# Refining a minibinder against a GIY-YIG nuclease family protein

A tryptophan on a helix near the target's C-terminus is the landmark of this binding site, and the starting binder gathers its third and fourth helices around it. The target is a GIY-YIG nuclease family protein from Alphaproteobacteria, possibly a single domain of it, and the binder has 82 residues.

Target sequence: MSNVVPIEQGRFWLHRYPVIQETFFTREDAAAYCRVSVPAFTKLVRAKMLPVALKMGWWKDHLDQAQAKLDPLNSDRNVYSSEVYFIECEQFCKIGFSTYPVSRMADLQASNSFELRLLHTIRGDDIIETKVHNRFADVRVRGEWFKKVPTLLAYIEWLKAKHPTAGGGGRP

Starting binder: PPPLIDASGMTPEEIIDRMRAADRRADAANPEAARERRLRRRRRRDLSDEDRRALRDAERDLDEFFSLLEAGDFDAIDRAIR

Predicted complex (target, then binder):
């Protein structure tokens, strides 16, 4: 059965209080109940689109009320997926990944005095990021920053042709 | 947000040093996001079938691009980009 708080705990108070069966989830179980990844669930809580946990965990009724306000027709169910992103800064390109590229871009820009421009994103995780880093190792400058060379720009255009919608299936 | 600066007169090393320092500031300002990135490598089992397919597609797209590039088939790359 689903990951609910054990009913036996409620039995302790049956004689003192009317029976109210409360279901509380861990973060992992709450994310599964809402049919989103754990990172997406966490982002939605931070954005106040899903409720914060109570002492016993995420209360099912709070999740149900919050989900009733969301569009169940699926675009919001895929709002937070991991993506590999390409960000331009001067003659350089940063290649990273994030579950929330728009939010990551805002965080990066807020901490960086140089103007950043998001070139593209594709669905991908840290393994995809590492593979891309390895393929462009010859033009790597430092960390996640690479020279903005024609081969890298062609690769980005290749990705745009195969995945024309920037931001993939995710929303911040 | 802080005011943007002009990179004119800066060496590439000065620019990179500032960008890496900015990366560290962004990570420090959002430590939950940094922790989530480290943990994500352990959570690949939770991906939807759609996400799993997208990851396979990303690997294939990367490998295909470099296979064409290494073979010198620039016309095939150009046709795909158009």
């Amino acid at each position: 059965m689903s990951n609910v708080v054990p009913i036996e705990q409620g039995r302790f108070w049956l004689h003192r209080y009317p029976v109210i069966q409360e279901t509380f989830f861990t973060r992992e179980d709450a994310a599964a109940y809402c049919r989103v990844s754990v990172p997406a669930f966490t982002k939605l809580v931070r954005a106040k689109m899903l409720p914060v946990a109570l002492k016993m965990g995420w209360w099912k009724d709070h999740l149900d009320q919050a989900q009733a306000k969301l569009d169940p027709l699926n675009s919001d169910r895929n709002v937070y997926s991991s993506e590999v992103y390409f960000i331009e800064c001067e003659q350089f390109c940063k290649i990273g990944f994030s579950t929330y590229p728009v939010s990551r871009m805002a965080d990066l820009q807020a901490s960086n005095s140089f103007e950043l421009r998001l070139l593209h994103t594709i669905r991908g995780d840290d393994i995809i990021e590492t593979k891309v880093h390895n393929r462009f190792a010859d033009v790597r400058v430092r960390g996640e920053w690479f020279k903005k060379v024609p081969t890298l720009l062609a690769y980005i255009e290749w990705l745009k042709a195969k995945h024309p919608t920037a931001g993939g299936g995710g929303r911040p | 947000p802080p005011p943007l600066i002009d990179a004119s007169g800066m060496t590439p090393e000065e620019i990179i040093d500032r960008m890496r320092a900015a990366d560290r500031r962004a990570d420090a300002a959002n430590p939950e996001a940094a922790r989530e990135r480290r943990l994500r490598r352990r959570r690949r089992r939770d991906l939807s079938d759609e996400d799993r397919r997208a990851l396979r597609d990303a690997e294939r797209d990367l490998d295909e691009f470099f296979s064409l590039l290494e073979a010198g088939d620039f016309d095939a790359i150009d046709r795909a980009i158009r």

All structures and outcomes here are computed predictions, and none has been confirmed by experiment. Each trial makes substitutions in the reference, the best design so far, and is compared with it. Numbered positions always belong to the binder.

## Trial 1: Positions 23, 41 and 55

The variant with D to S at position 23, R to E at position 41 and L to F at position 55 has lower predicted affinity than the reference. In helix 1, the binder's D23 forms a salt bridge with target K94 and a hydrogen bond to W145; serine bonds to target D71 instead. Glutamate makes no steady contact, while phenylalanine extends the packing on target G124 and D125 to S82 and R123. The pose shifts, possibly because the aspartate anchors it, though no substitution is isolated.

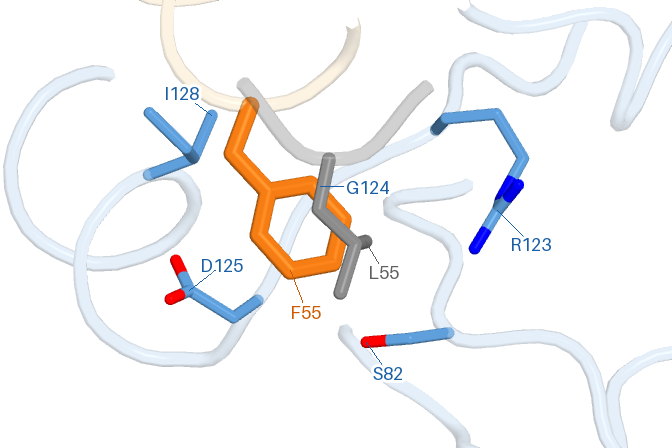
L to F at position 55 near target S82, R123, G124 and D125, with the old side chain gray, the new one orange and target residues blue. Dashes in these pictures mark polar contacts in a single prediction; a bond that most other predictions lack is treated as absent in the text.

## Trial 2: Positions 55, 69 and 77

It would seem that L to Y at position 55, L to H at position 69 and I to M at position 77 leave predicted affinity where it was. Tyrosine hydrogen-bonds to the backbone of target S82, histidine keeps leucine's contact with T151, and methionine reaches W13 and W158. Losses elsewhere, including the salt bridge from binder E70 to target R135, may offset these gains.

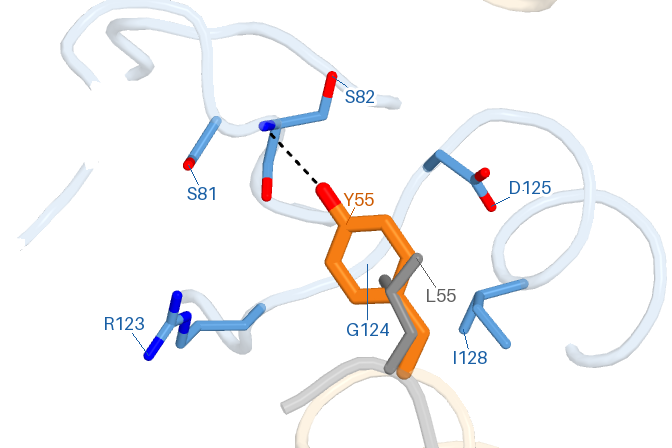
L to Y at position 55 near target S82, R123, G124 and D125.

## Trial 3: Position 25

Changing R to V at position 25 is predicted to have no real effect on binding. This helix 1 arginine hydrogen-bonds to the backbone of target S111, whereas valine simply rests against that residue. The bond appears dispensable.

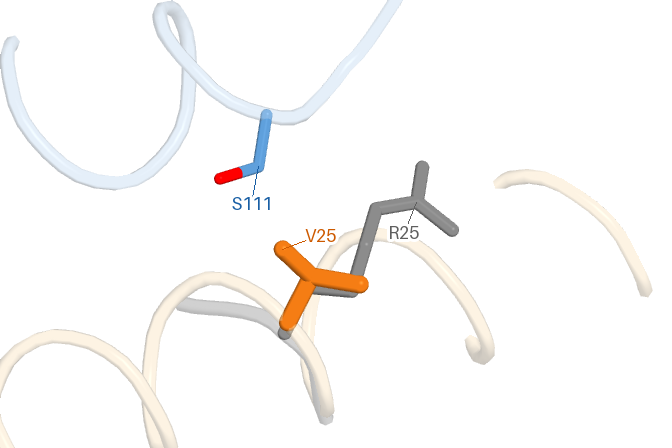
R to V at position 25 beside target S111.

## Trial 4: Position 2

With P to L at position 2, modelled affinity is similar to the reference's. In the binder's N-terminal loop, proline only grazes target A110, and leucine settles against it. This small nonpolar contact apparently adds little.

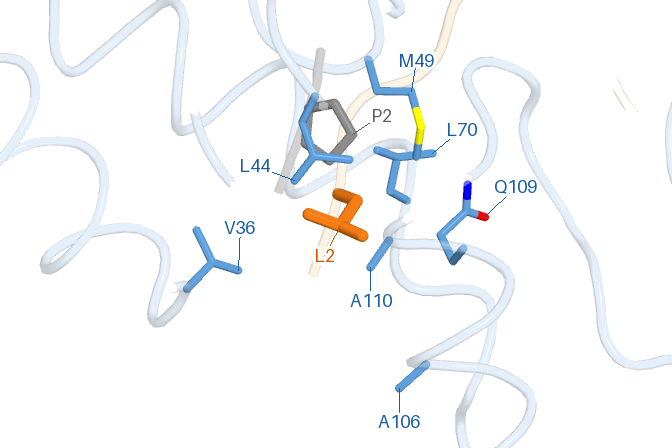
P to L at position 2 near target Q109 and A110.

## Trial 5: Position 3

It appears that P to G at position 3 leaves computed affinity about the same. Both residues merely brush target S113, so there is little contact to lose, and glycine's flexibility has no evident cost.

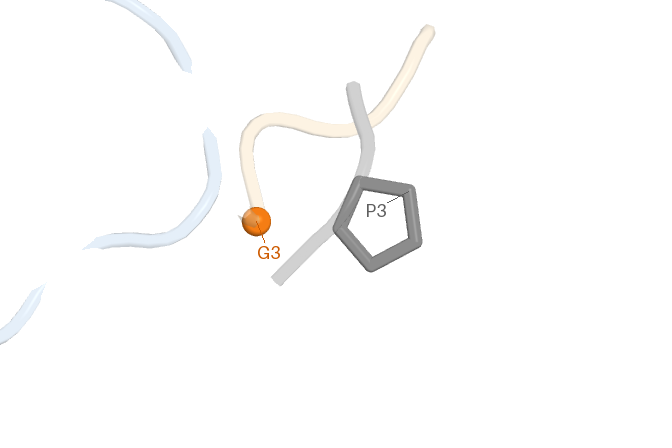
P to G at position 3, with no target residue close enough to be drawn.

## Trial 6: Position 40

Changing R to V at position 40 is predicted to improve binding. Arginine in helix 2 lies against target F97, while valine contacts both F97 and Y80. A compact nonpolar side chain plausibly suits these aromatic rings better than a long, charged one. Nearby, binder R44 gains a salt bridge to target D126. This variant becomes the reference.

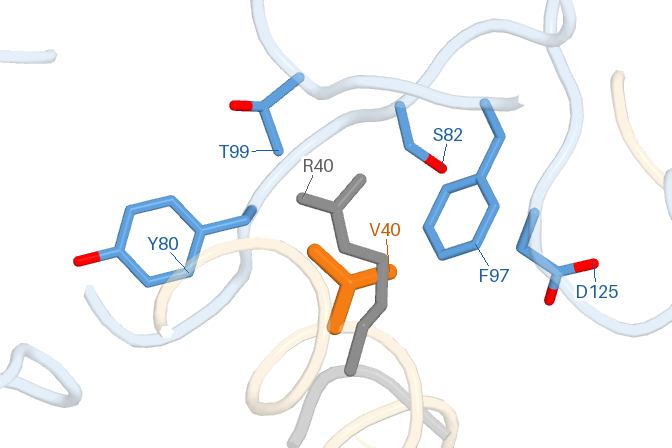
R to V at position 40 near target Y80 and F97.

## Trial 7: Positions 23, 48 and 64

The variant with D to K at position 23, S to D at position 48 and E to M at position 64 has lower expected affinity. Lysine gives up aspartate's bonds to target K94 and W145 and lies against D71. Position 48 makes no steady contact either way, and methionine keeps the packing on target W158 but loses the salt bridge to K162. The binder adopts a different pose, perhaps because a positive charge is unwelcome beside target K94.

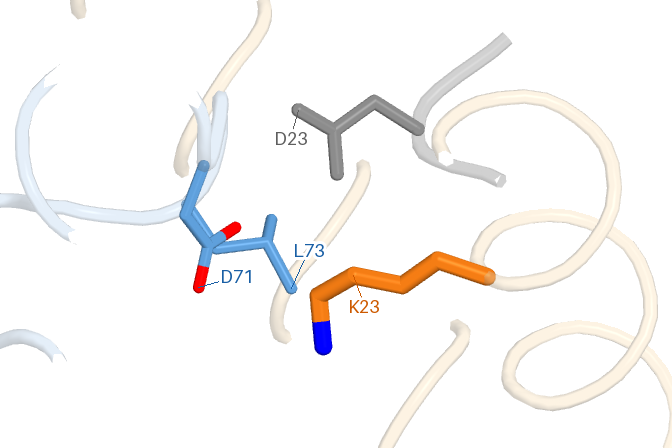
D to K at position 23 near target D71 and L73.

## Trial 8: Positions 18, 22 and 65

It would seem that R to V at position 18, A to Y at position 22 and F to Y at position 65 leave predicted affinity lower. Valine preserves the contact with target F114. At position 22, where alanine touches only target N112, tyrosine spreads from S111 to F114 and bonds to S113. At position 65, the ring stays against target A154, Y155 and W158 and gains a bond to the T151 backbone. The added contacts do not explain the decline, although crowding or burial of a hydroxyl might.

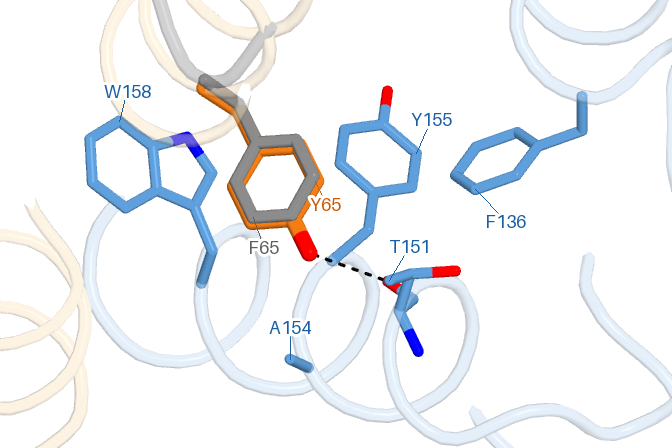
F to Y at position 65 among target T151, A154, Y155 and W158.

## Trial 9: Positions 13, 32 and 66

Together, E to Y at position 13, E to W at position 32 and F to H at position 66 have no appreciable effect on modelled binding. Positions 13 and 32 make at most glancing contact before and after. Histidine retains phenylalanine's packing on target R135 and F136, suggesting that a more polar ring can serve here.

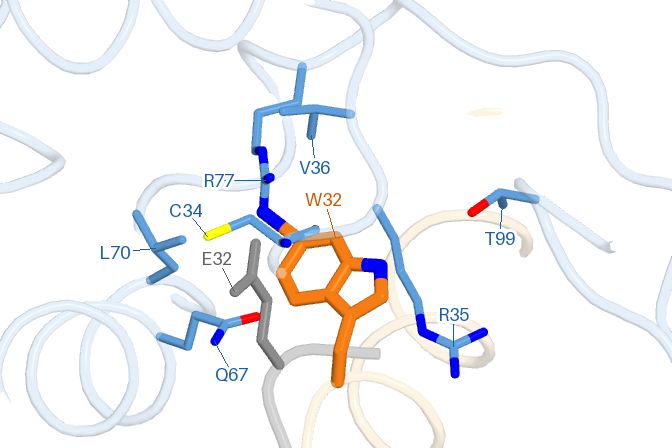
E to W at position 32 near target R35, R77 and T99.

## Trial 10: Position 4

With L to H at position 4, predicted affinity is close to the reference's. Leucine touches target S113 and E115, and histidine keeps only E115. This loop side chain seems to carry little of the interface.

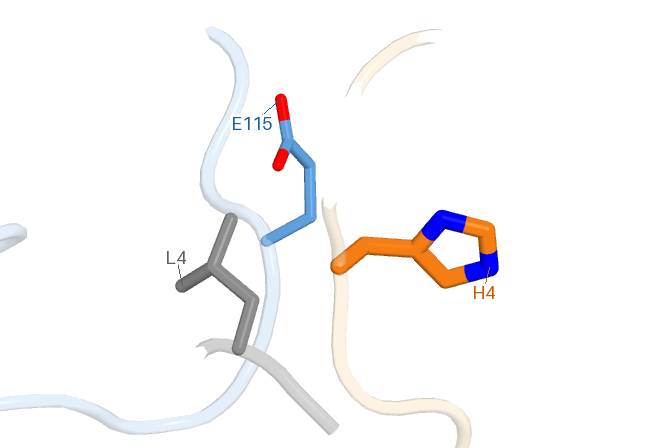
L to H at position 4 beside target E115.

## Trial 11: Positions 39, 44 and 61

It appears that L to I at position 39, R to A at position 44 and D to E at position 61 leave computed affinity where it was. Position 39 has no steady partner, and glutamate keeps aspartate's contacts with target W158, K162 and H163. Alanine forfeits arginine's salt bridges to target D125 and D126. Either these matter little, or new packing elsewhere on target W13 compensates.

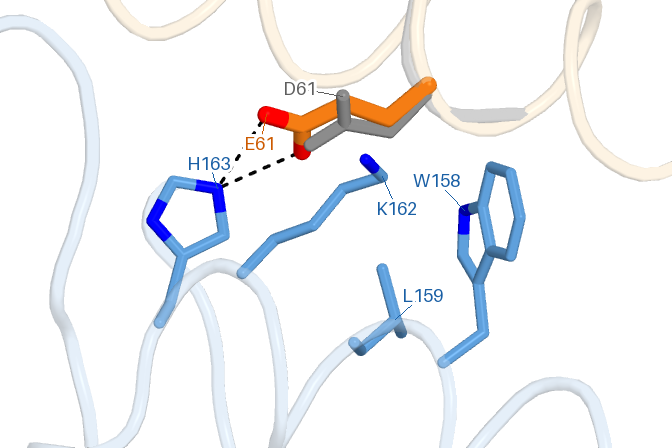
D to E at position 61 near target W158, K162 and H163.

## Trial 12: Positions 1, 2 and 36

Combining P to Q at position 1, P to V at position 2 and E to R at position 36 is predicted to improve binding. The prolines hardly engage the target. Glutamine now hydrogen-bonds to the backbone of target Q109, and valine pairs backbone to backbone with A110 while lying along S111 to S113. Position 36 remains peripheral.

Unlike proline, valine has a backbone NH to donate, which may help the terminus attach. Yet leucine alone at position 2 made no predicted difference, so the credit stays with the combination. This variant becomes the reference.

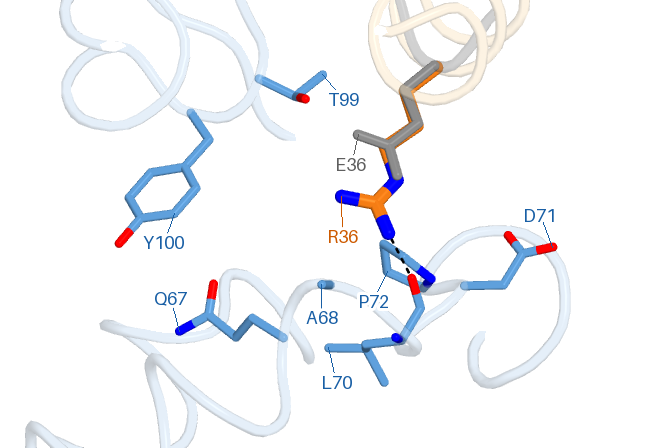
E to R at position 36 near target D71, T99 and Y100.

## Trial 13: Position 16

With I to V at position 16, expected affinity is similar to the reference's. The shorter helix 1 side chain keeps target V141 and R142 and trades W145 for F92. Either branched nonpolar residue seems to suit this patch.

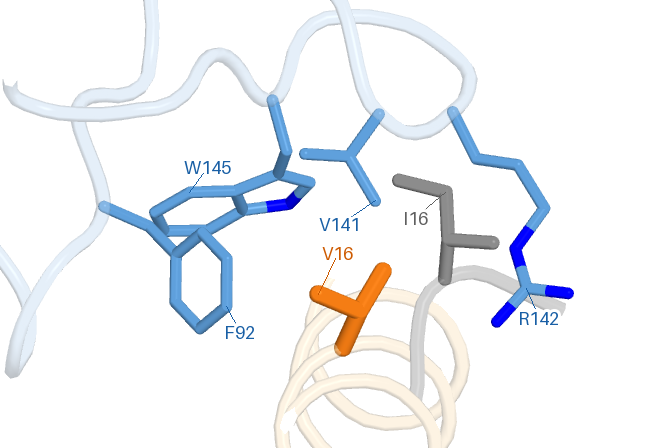
I to V at position 16 among target F92, V141, R142 and W145.

## Trial 14: Position 19

It would seem that M to Y at position 19 leaves predicted affinity lower. Methionine sits among target C89, F92, F114 and W145. Tyrosine keeps these neighbours and bonds to the C89 backbone, but binder D23 loses its packing on target W145, and binder Q1 its bond to target Q109. A rigid ring probably fits this pocket less well than flexible methionine.

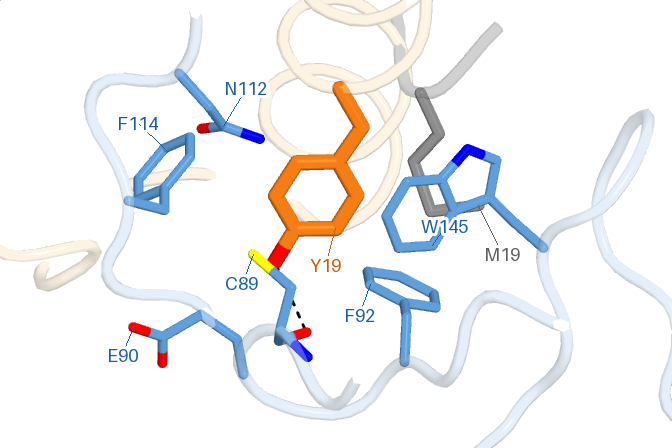
M to Y at position 19 among target C89, F92, F114 and W145.

## Trial 15: Position 25

Changing R to S at position 25 has essentially no effect on modelled binding. Serine loses the bond to the backbone of target S111 and scarcely reaches that residue. As with valine, the arginine appears unnecessary.

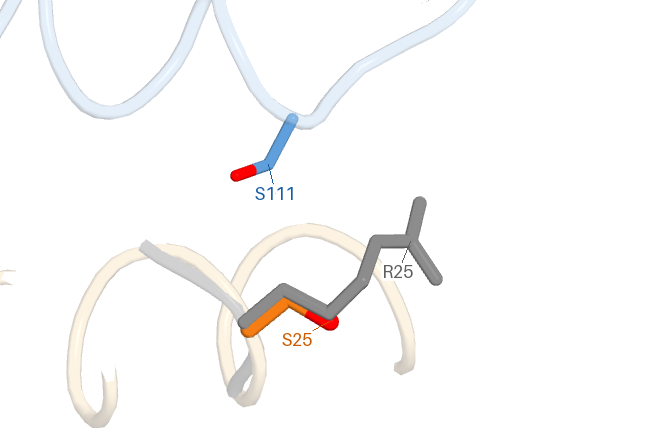
R to S at position 25 beside target S111.

## Trial 16: Positions 25, 30 and 65

The variant with R to K at position 25, N to T at position 30 and F to Y at position 65 has lower predicted affinity. Lysine touches target S111 without arginine's bond, and threonine loses asparagine's hydrogen bond to target D107. Tyrosine adds bonds to the backbones of target T151 and Y155. Since position 25 has tolerated other changes, positions 30 and 65 are the likelier causes.

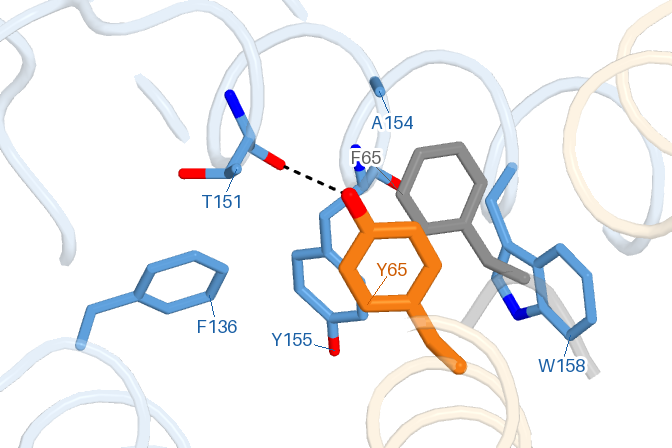
F to Y at position 65 among target T151, A154, Y155 and W158.

## Trial 17: Positions 15, 30 and 80

It appears that I to V at position 15, N to D at position 30 and A to N at position 80 leave computed affinity lower. Valine still contacts target F92 and F114, and the new asparagine still contacts W158. At position 30, however, the hydrogen bond to target D107 gives way to neighbouring negative charges. Repulsion is a plausible cause, though it is not tested alone.

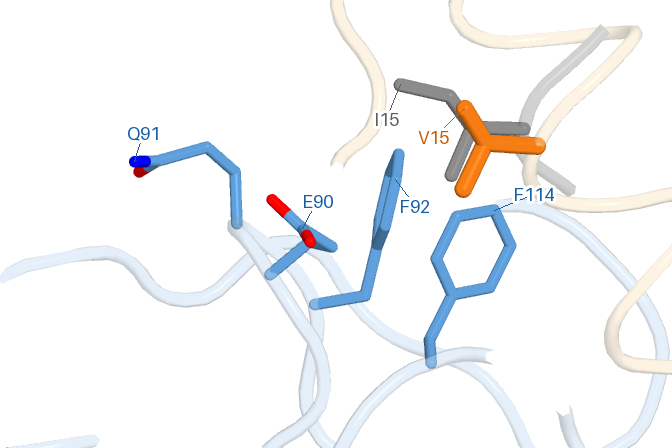
I to V at position 15 near target F92 and F114.

## Trial 18: Position 22

Changing A to Q at position 22 is predicted to weaken binding. Glutamine extends alanine's contact with target N112 to S111 and S113, and hydrogen-bonds to S113. Meanwhile, binder P3 loses its bond to target S113, and binder R25 its bond to target S111. As with tyrosine, a larger side chain may crowd this loop of the target.

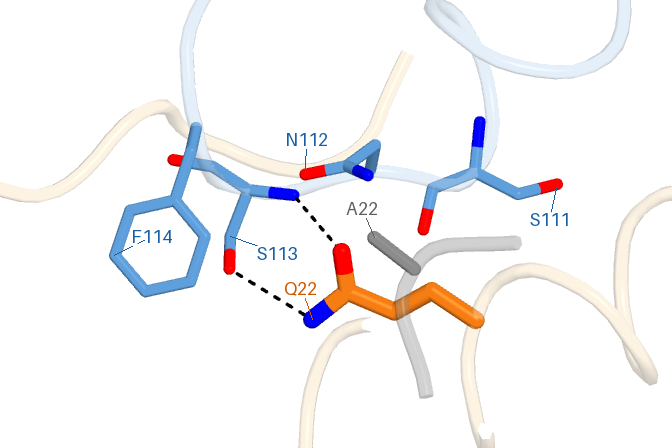
A to Q at position 22 beside target S111, N112, S113 and F114.

## What this target wants from a binder

The best design comes from trial 12. It carries P to Q at position 1, P to V at position 2, E to R at position 36 and R to V at position 40. It is predicted to bind better than the start, with a confidently modelled interface.

Final binder: QVPLIDASGMTPEEIIDRMRAADRRADAANPEAARRRRLVRRRRRDLSDEDRRALRDAERDLDEFFSLLEAGDFDAIDRAIR

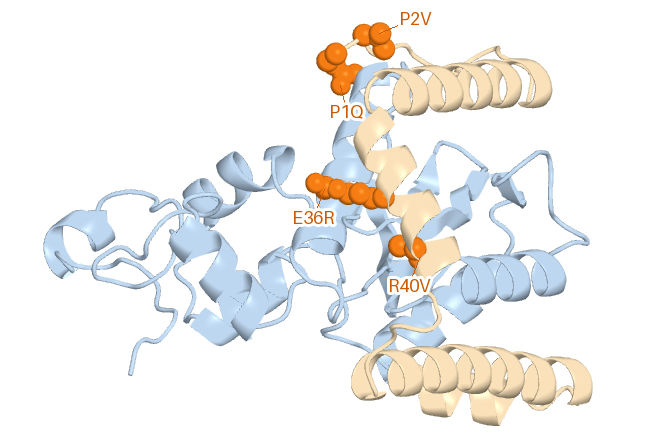
The final complex, with the target pale blue, the binder pale orange and side chains that differ from the start as orange spheres.

The predictions favor nonpolar side chains against the target's aromatic patches. Binder I15, I16 and M19 cover the region around target F92, F114 and W145, with methionine preferred to tyrosine at position 19. Binder F65, L68 and I81 gather around target W158. Valine at position 40, against target Y80 and F97, is the only substitution predicted to help on its own. An N-terminus that hydrogen-bonds along the target backbone also looks useful, though it is tested only in combination.

Among polar contacts, the predictions favor keeping aspartate at position 23 for target K94 and W145, and asparagine at position 30 for target D107. Both inferences rest on combined substitutions, as does the preference for phenylalanine over tyrosine at position 65. Positions 3, 4 and 25 tolerate the single changes tried.

The modelled results argue against larger side chains at position 22, a rigid ring at position 19, and like charges beside target K94 or D107. On this target, an extra hydrogen bond is no assurance of better predicted binding, especially when the group that makes it disturbs existing contacts.